# Minibinder variants against a Eubacteriales universal stress family protein

The target is a universal stress family protein from Eubacteriales.

Target sequence: MTRMLLAVNGAQYSTGAIKKAIWLSKLEDAQLDVLYVNPPCNQMYPDIPQLCFWMPDFEYKMVTQRLRNKVLDGEIIPIFKEAGLDPRVVVTSRDQDEKIKEMSTENHYDKIFIASPSRFCRNESKGWLWFKNKLQEIPAGTVCLI

Starting binder sequence: SEKEAEIALLLGIFRRYMKRARKSYRAARRKAGGGKRKKVRRIYLRPARVWARMLQILTGDMTLLDQV

This is the structural model for those sequences.
């Protein structure tokens, strides 16, 4: 059975990309898993002084819980339910690309959709080339930026 | 209302984090000199931009990124 993964950043995502991933999964009669990524915490910025930029763990958990309630539970899952799907959902606070690699080791995914916020956000991440470089251990043609 | 109180709480957290981020940015900029300003700004204010995006979604105040 064809299996696909949709990775969504909770702070920067597109409902259009989610709907397109659903449509493509139905076209192939595929199971579509969801990776919901909590926005990064202080661990994502090790070169920044801990005292100046860190978020207390309880505040990070509180804010990301509220964001998850609003975005994942309040918008993303309802979009899937309206399409007649009950997706497997994985939530992570780890780096998106590292978690995708881990999940790809545990499951074979025929397609992995990364919901990019926009082309113009690529400057900080080197855009399309940055995503390809981060995921180079995954077979070519599996990763699709949508 | 409860919604207004929650928004005020979240904005308070945002303002406190922004104050910390800007203080750290100014200190790092002074140490780095003028030639590294853009890199220092990106490194030290990038977490604040992530916070601003989260809080824009939660509060509906779409000006928070502009405040970073």

All structures and binding verdicts here are computed predictions, not measurements.

## 1. E6W

The starting design is the first template, the best design so far, against which a variant is judged. E6W replaces the binder's Glu6, in helix 1, which forms a salt bridge with target Arg66.

The predicted verdict is that this swap strongly destabilizes binding. The variant has no reliable pose, plausibly because neutral, bulky tryptophan cannot replace the charge pair. Glu6 stays.

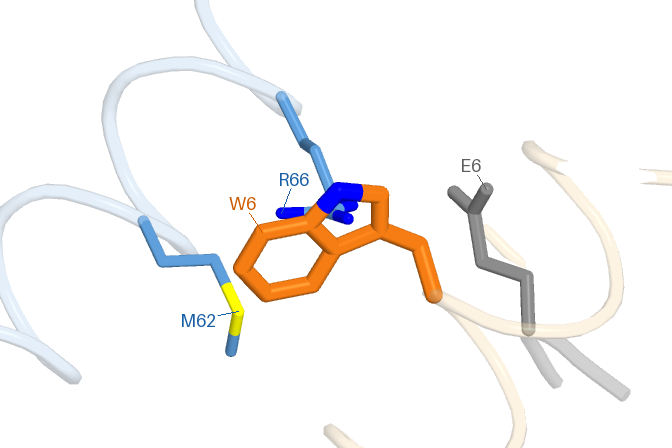
E6W overlaid on the template's pose, with the old side chain in gray, the new one in orange, and target Met62 and Arg66 in blue. In every panel, a dashed line is a polar contact in that particular model; the description keeps to bonds found in a majority of the models.

## 2. R46W

Binder Arg46, in helix 2, rests against target Tyr45. The R46W variant is predicted to bind about as well as the template.

Trp46 lies against target Phe120 instead, so one packing contact seems to make up for the other. The swap is not kept.

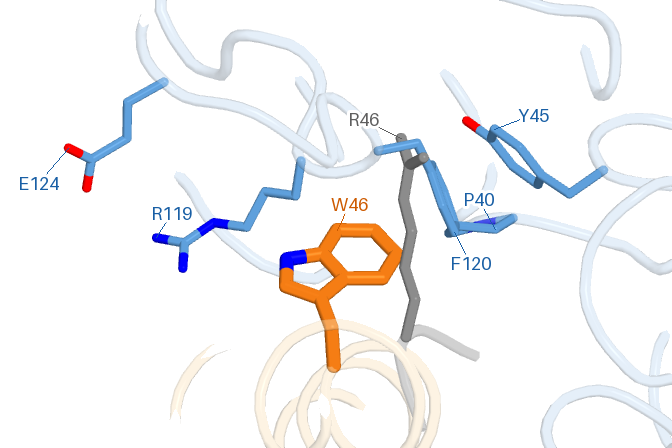
R46W with target Pro40, Tyr45, Arg119, Phe120 and Glu124.

## 3. W51L/M54Q

Both swaps fall in the binder's helix 2. Trp51 contacts target Met55 and Val63, while Met54 sits against target Pro39, Val63 and Leu67.

With W51L/M54Q, the binder is expected to bind far worse, and no dependable complex emerges. A smaller side chain at 51 or a polar one at 54 could weaken the hydrophobic packing, but this variant cannot separate the two. The template stands.

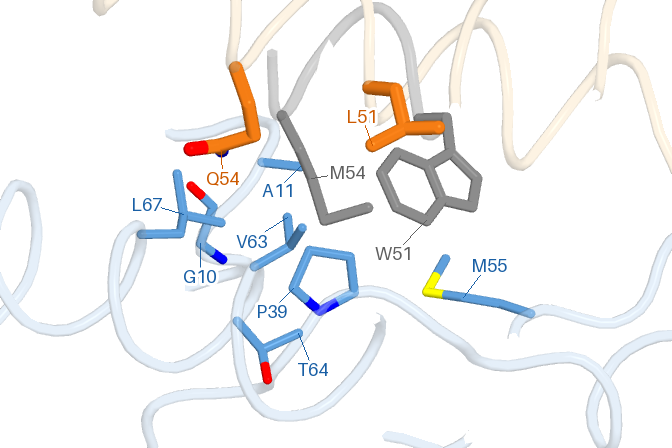
W51L/M54Q overlaid on the template's pose, near target Pro39, Met55, Val63 and Leu67.

## 4. W51E

Here binder Trp51, which covers target Met55 and Val63, changes alone. W51E: a far worse binder, by prediction.

The variant cannot be placed with confidence. Burying a carboxylate against nonpolar side chains is costly, which probably explains the loss. Trp51 remains.

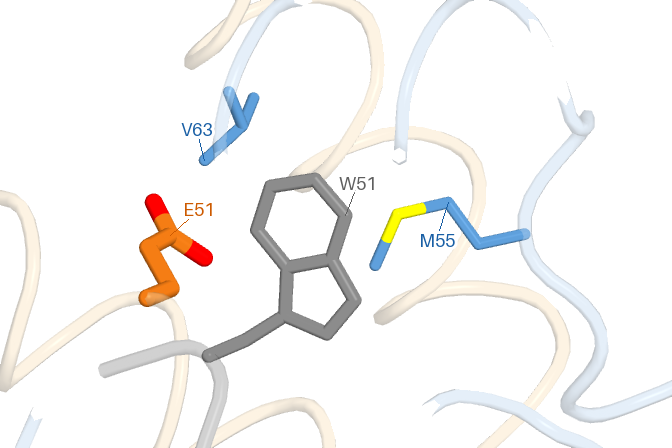
W51E overlaid on the template's pose, beside target Met55 and Val63.

## 5. L10M

Binder Leu10, in helix 1, only grazes target Val63. Carrying L10M, the binder is predicted to engage the target less readily.

Met10 leans on target Arg66. Its longer, more flexible chain may fit this spot less well than leucine, though the contacts give no clear cause. The swap is dropped.

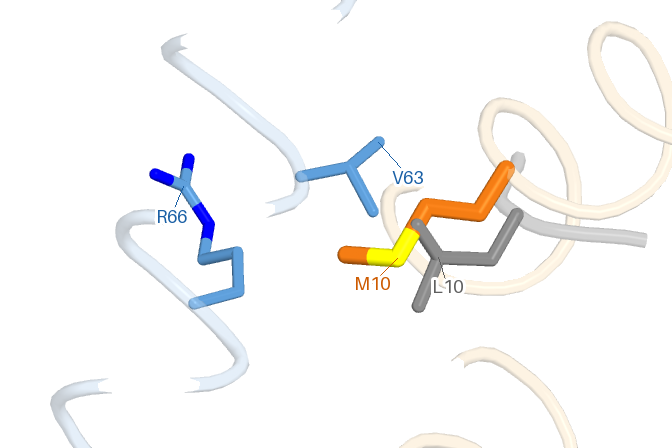
L10M with target Val63 and Arg66.

## 6. E6V/R16E

These swaps alter two salt bridges from helix 1: binder Glu6 to target Arg66, and binder Arg16 to target Glu59. The computed verdict on the pair is strongly destabilizing for binding.

No trustworthy pose results. Valine cannot pair with arginine, and Glu16 would face a like charge, so either swap could be responsible. Neither is kept.

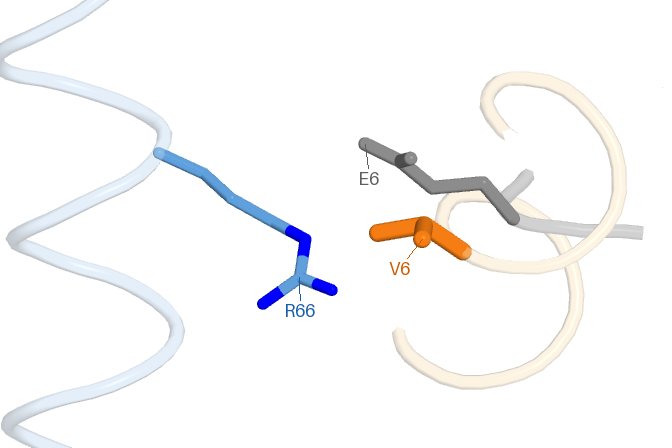
The E6V swap overlaid on the template's pose, beside target Arg66.

## 7. V50S

Binder Val50, in helix 2, makes only faint contact with target Pro39, Pro40 and Tyr45. The V50S variant is modelled as a stronger binder than the template.

Ser50 donates a hydrogen bond to the backbone of target Pro40, and the pose shifts. Binder Ile13, Ile43 and Pro47 gain packing against target Met55, Tyr45 and Cys41 respectively, while binder Arg46 leaves Tyr45. A small hydroxyl side chain likely suits the exposed backbone of this loop better than valine does. This variant becomes the template.

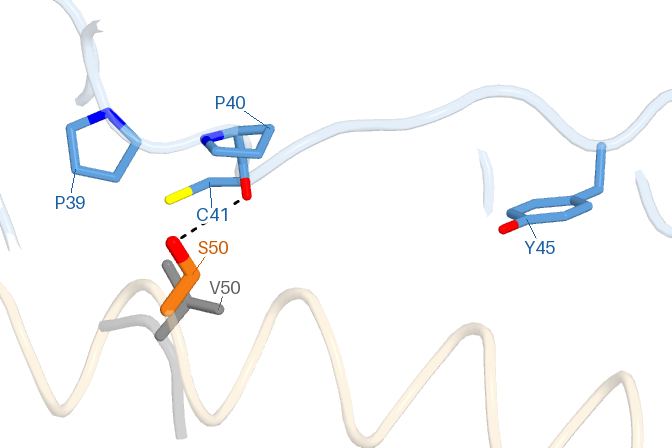
V50S with target Pro39, Pro40, Cys41 and Tyr45.

## 8. K36R

Binder Lys36, in helix 2, has no consistent partner on the target. With K36R, the prediction is better binding.

Arg36 just reaches target Asp47 and Ile48, and the hydrogen bond from binder Ser50 drops out of this model. The longer cation may be drawn toward Asp47, but such light contact does not fully explain the gain. The template now carries K36R/V50S.

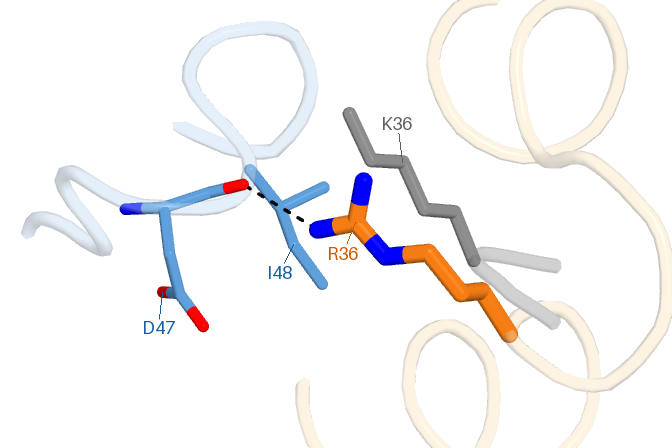
K36R with target Asp47 and Ile48.

## 9. L55W

Binder Leu55, in helix 2, sits against Val63 on the target's helix. L55W: a much worse predicted binder.

No convincing pose is found. Tryptophan is still hydrophobic, so the likely problem is a ring too large for the space beside Val63. Leu55 stays.

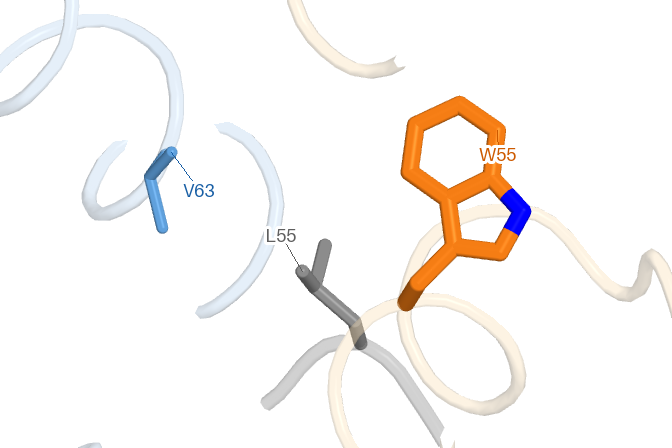
L55W overlaid on the template's pose, beside target Val63.

## 10. L10V

In the current template, binder Leu10 lightly brushes target Val63 and Arg66. Given L10V, the binder is expected to bind far less readily.

Val10 packs against Val63, but binder Tyr17 loses target Met55 and binder Trp51 loses target Tyr60. Short, beta-branched valine is less suited to a helix and may disturb nearby packing. Since methionine also fares worse, leucine's particular shape seems to matter, and it is retained.

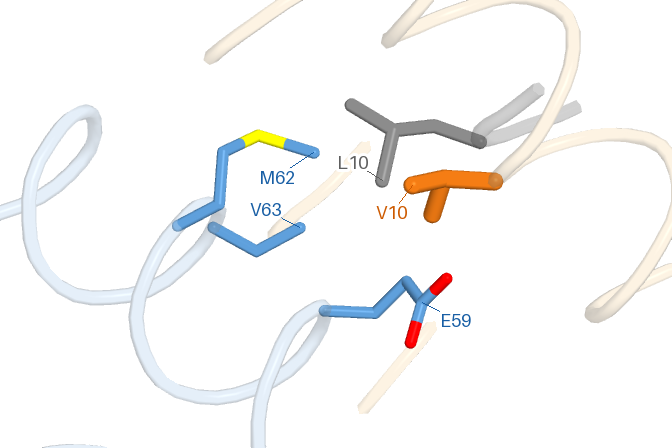
L10V with target Glu59, Met62 and Val63, the template binder overlaid on the variant's pose.

## 11. R20H

Binder Arg20, in helix 1, skims target Trp54, Pro56 and Glu59. For R20H, the predicted verdict is destabilizing for binding.

His20 settles against Trp54 and the binder shifts. Its Tyr17, Ser24 and Tyr44 pick up target Leu51, Trp54 and Ile48 respectively. However, binder Lys39 loses its salt bridge to target Asp47, and binder Ile43 comes off target Tyr45. Those losses apparently outweigh the added packing, and the template keeps Arg20.

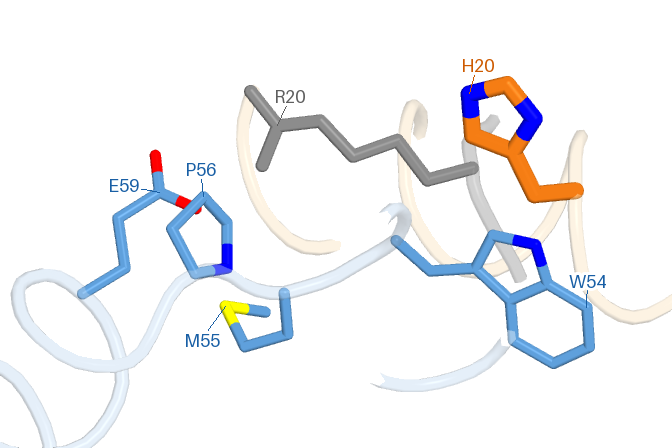
R20H with target Trp54, Met55, Pro56 and Glu59.

## 12. Y17T/W51L

Binder Tyr17, in helix 1, contacts target Met55. Binder Trp51, in helix 2, contacts target Cys41, Met55, Tyr60 and Val63. The Y17T/W51L variant is predicted to be a stronger binder than the template.

Thr17 now meets target Phe53, and Leu51 lies against target Cys41, Phe53 and Met55. Binder Met18 also reaches Phe53, binder Ser24 hydrogen-bonds to the backbone of target Cys52, and binder Pro47 gains target Gln43. Trimming two aromatics may let this target loop nestle between the helices, though neither swap can be credited alone. Leucine's acceptance here also points to M54Q as the likelier problem in variant 3. Both swaps join the template.

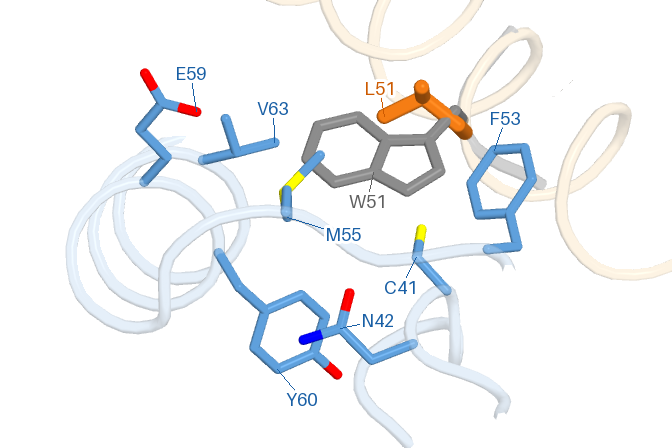
The W51L swap with target residues including Cys41, Phe53, Met55, Tyr60 and Val63.

## 13. I13K

Binder Ile13, in helix 1, lies along target Glu59. With I13K, modelled binding is far worse.

The variant has no reliable placement. Lysine might seem a natural partner for glutamate, but this position probably needs nonpolar packing, and a partly buried charge would be costly. Ile13 stays.

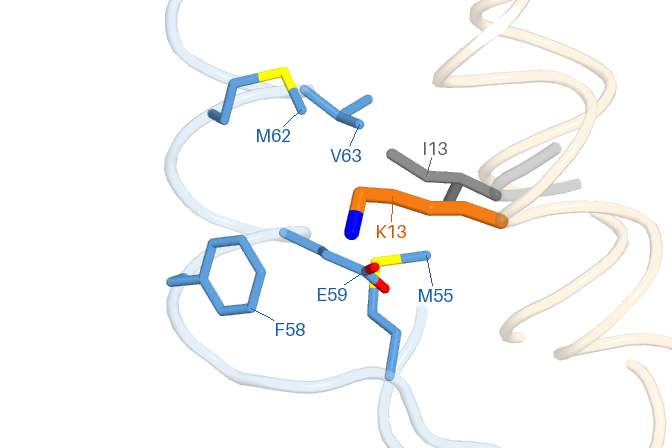
I13K overlaid on the template's pose, near target Met55, Phe58, Glu59, Met62 and Val63.

## 14. T17W/R53L

Binder Thr17, in helix 1, touches target Phe53, and binder Arg53, in helix 2, rests on target Gln12. T17W/R53L: a far worse binder in the prediction.

No dependable pose emerges. Tryptophan could crowd the Phe53 loop, and leucine removes a long polar neighbor of Gln12, but their separate effects are unknown. The template is unchanged.

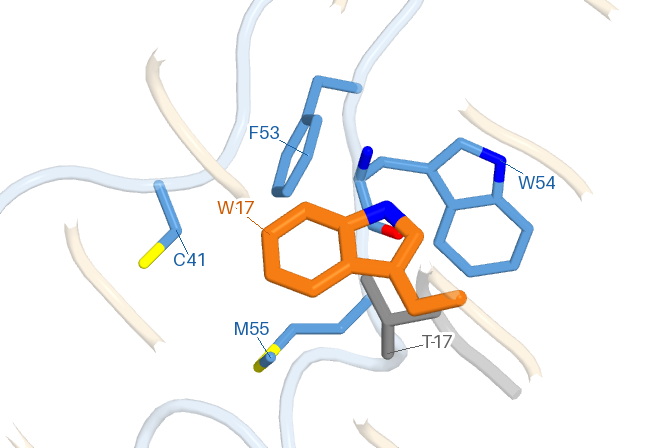
The T17W swap overlaid on the template's pose, near target Cys41, Phe53, Trp54 and Met55.

## 15. I43E/M54Q

In helix 2, binder Ile43 makes a backbone hydrogen bond to target Tyr45 and packs against target Tyr45 and Leu51. Binder Met54 contacts target Pro39, Val63 and Leu67. With both swapped, the binder is predicted to bind far less readily.

Its position on the target becomes uncertain. Each swap puts a polar group on a largely hydrophobic surface. Both variants containing M54Q fare badly, which is suggestive, but it is never tested alone. Neither swap is kept.

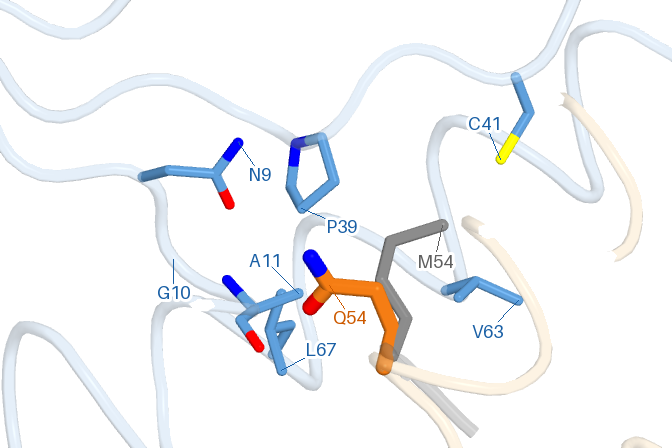
The M54Q swap overlaid on the template's pose, near target Ala11, Pro39, Val63 and Leu67.

## 16. Y25G/R53L

Binder Tyr25, in helix 1, has marginal contact with target Leu51, while binder Arg53 lies against target Gln12. The computed verdict on Y25G/R53L is strongly destabilizing for binding.

No credible pose is obtained. Glycine may loosen helix 1, or R53L, shared with variant 14, may do the damage. The template stays as it is.

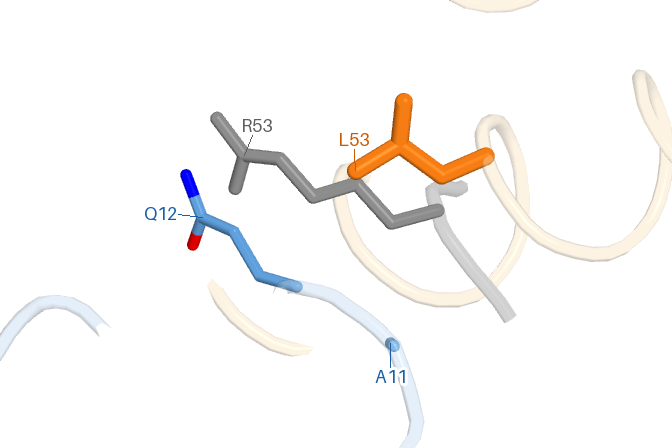
The R53L swap overlaid on the template's pose, beside target Ala11 and Gln12.

## The final template and what the target wants

The best design carries Y17T/K36R/V50S/W51L. It is predicted to bind far better than the starting design, with a confidently modelled interface.

Final binder sequence: SEKEAEIALLLGIFRRTMKRARKSYRAARRKAGGGRRKKVRRIYLRPARSLARMLQILTGDMTLLDQV

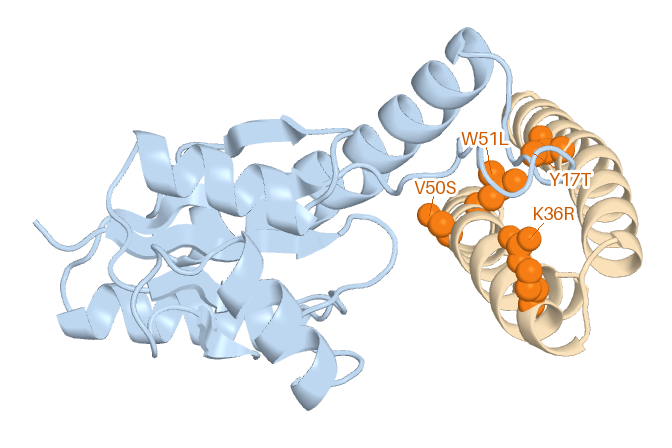
The whole final complex, with the target in pale blue, the binder in pale orange and the side chains of Y17T/K36R/V50S/W51L as orange spheres.

Along the target's helix, the predictions favor a hydrophobic face flanked by complementary charges. Binder Met54, Leu55, Ile57 and Leu58 cover the patch around target Val63 and Leu67, while binder Glu6 and Arg16 pair with target Arg66 and Glu59. Leucine is preferred at binder position 10, and isoleucine over lysine at 13.

Along the target's loop from Pro39 to Pro56, they favor modest side chains at binder positions 17, 50 and 51, together with hydrogen bonds to the backbone. Binder Thr17, Met18, Ala21, Pro47, Ala48 and Leu51 surround target Phe53. In the final model, binder Arg20, Ser24 and Ser50 bond to the backbone of target Trp54, Cys52 and Pro40 respectively. Binder Ile43 holds target Tyr45, binder Lys39 pairs with target Asp47, and arginine is preferred at binder position 36.

The predictions disfavor a charge at binder position 13 or 51, tryptophan at 6 or 55, and histidine at 20. Polar swaps at 43 and 54, charge reversal at 16, tryptophan at 17, glycine at 25 and leucine at 53 also look risky, although that evidence comes only from paired swaps.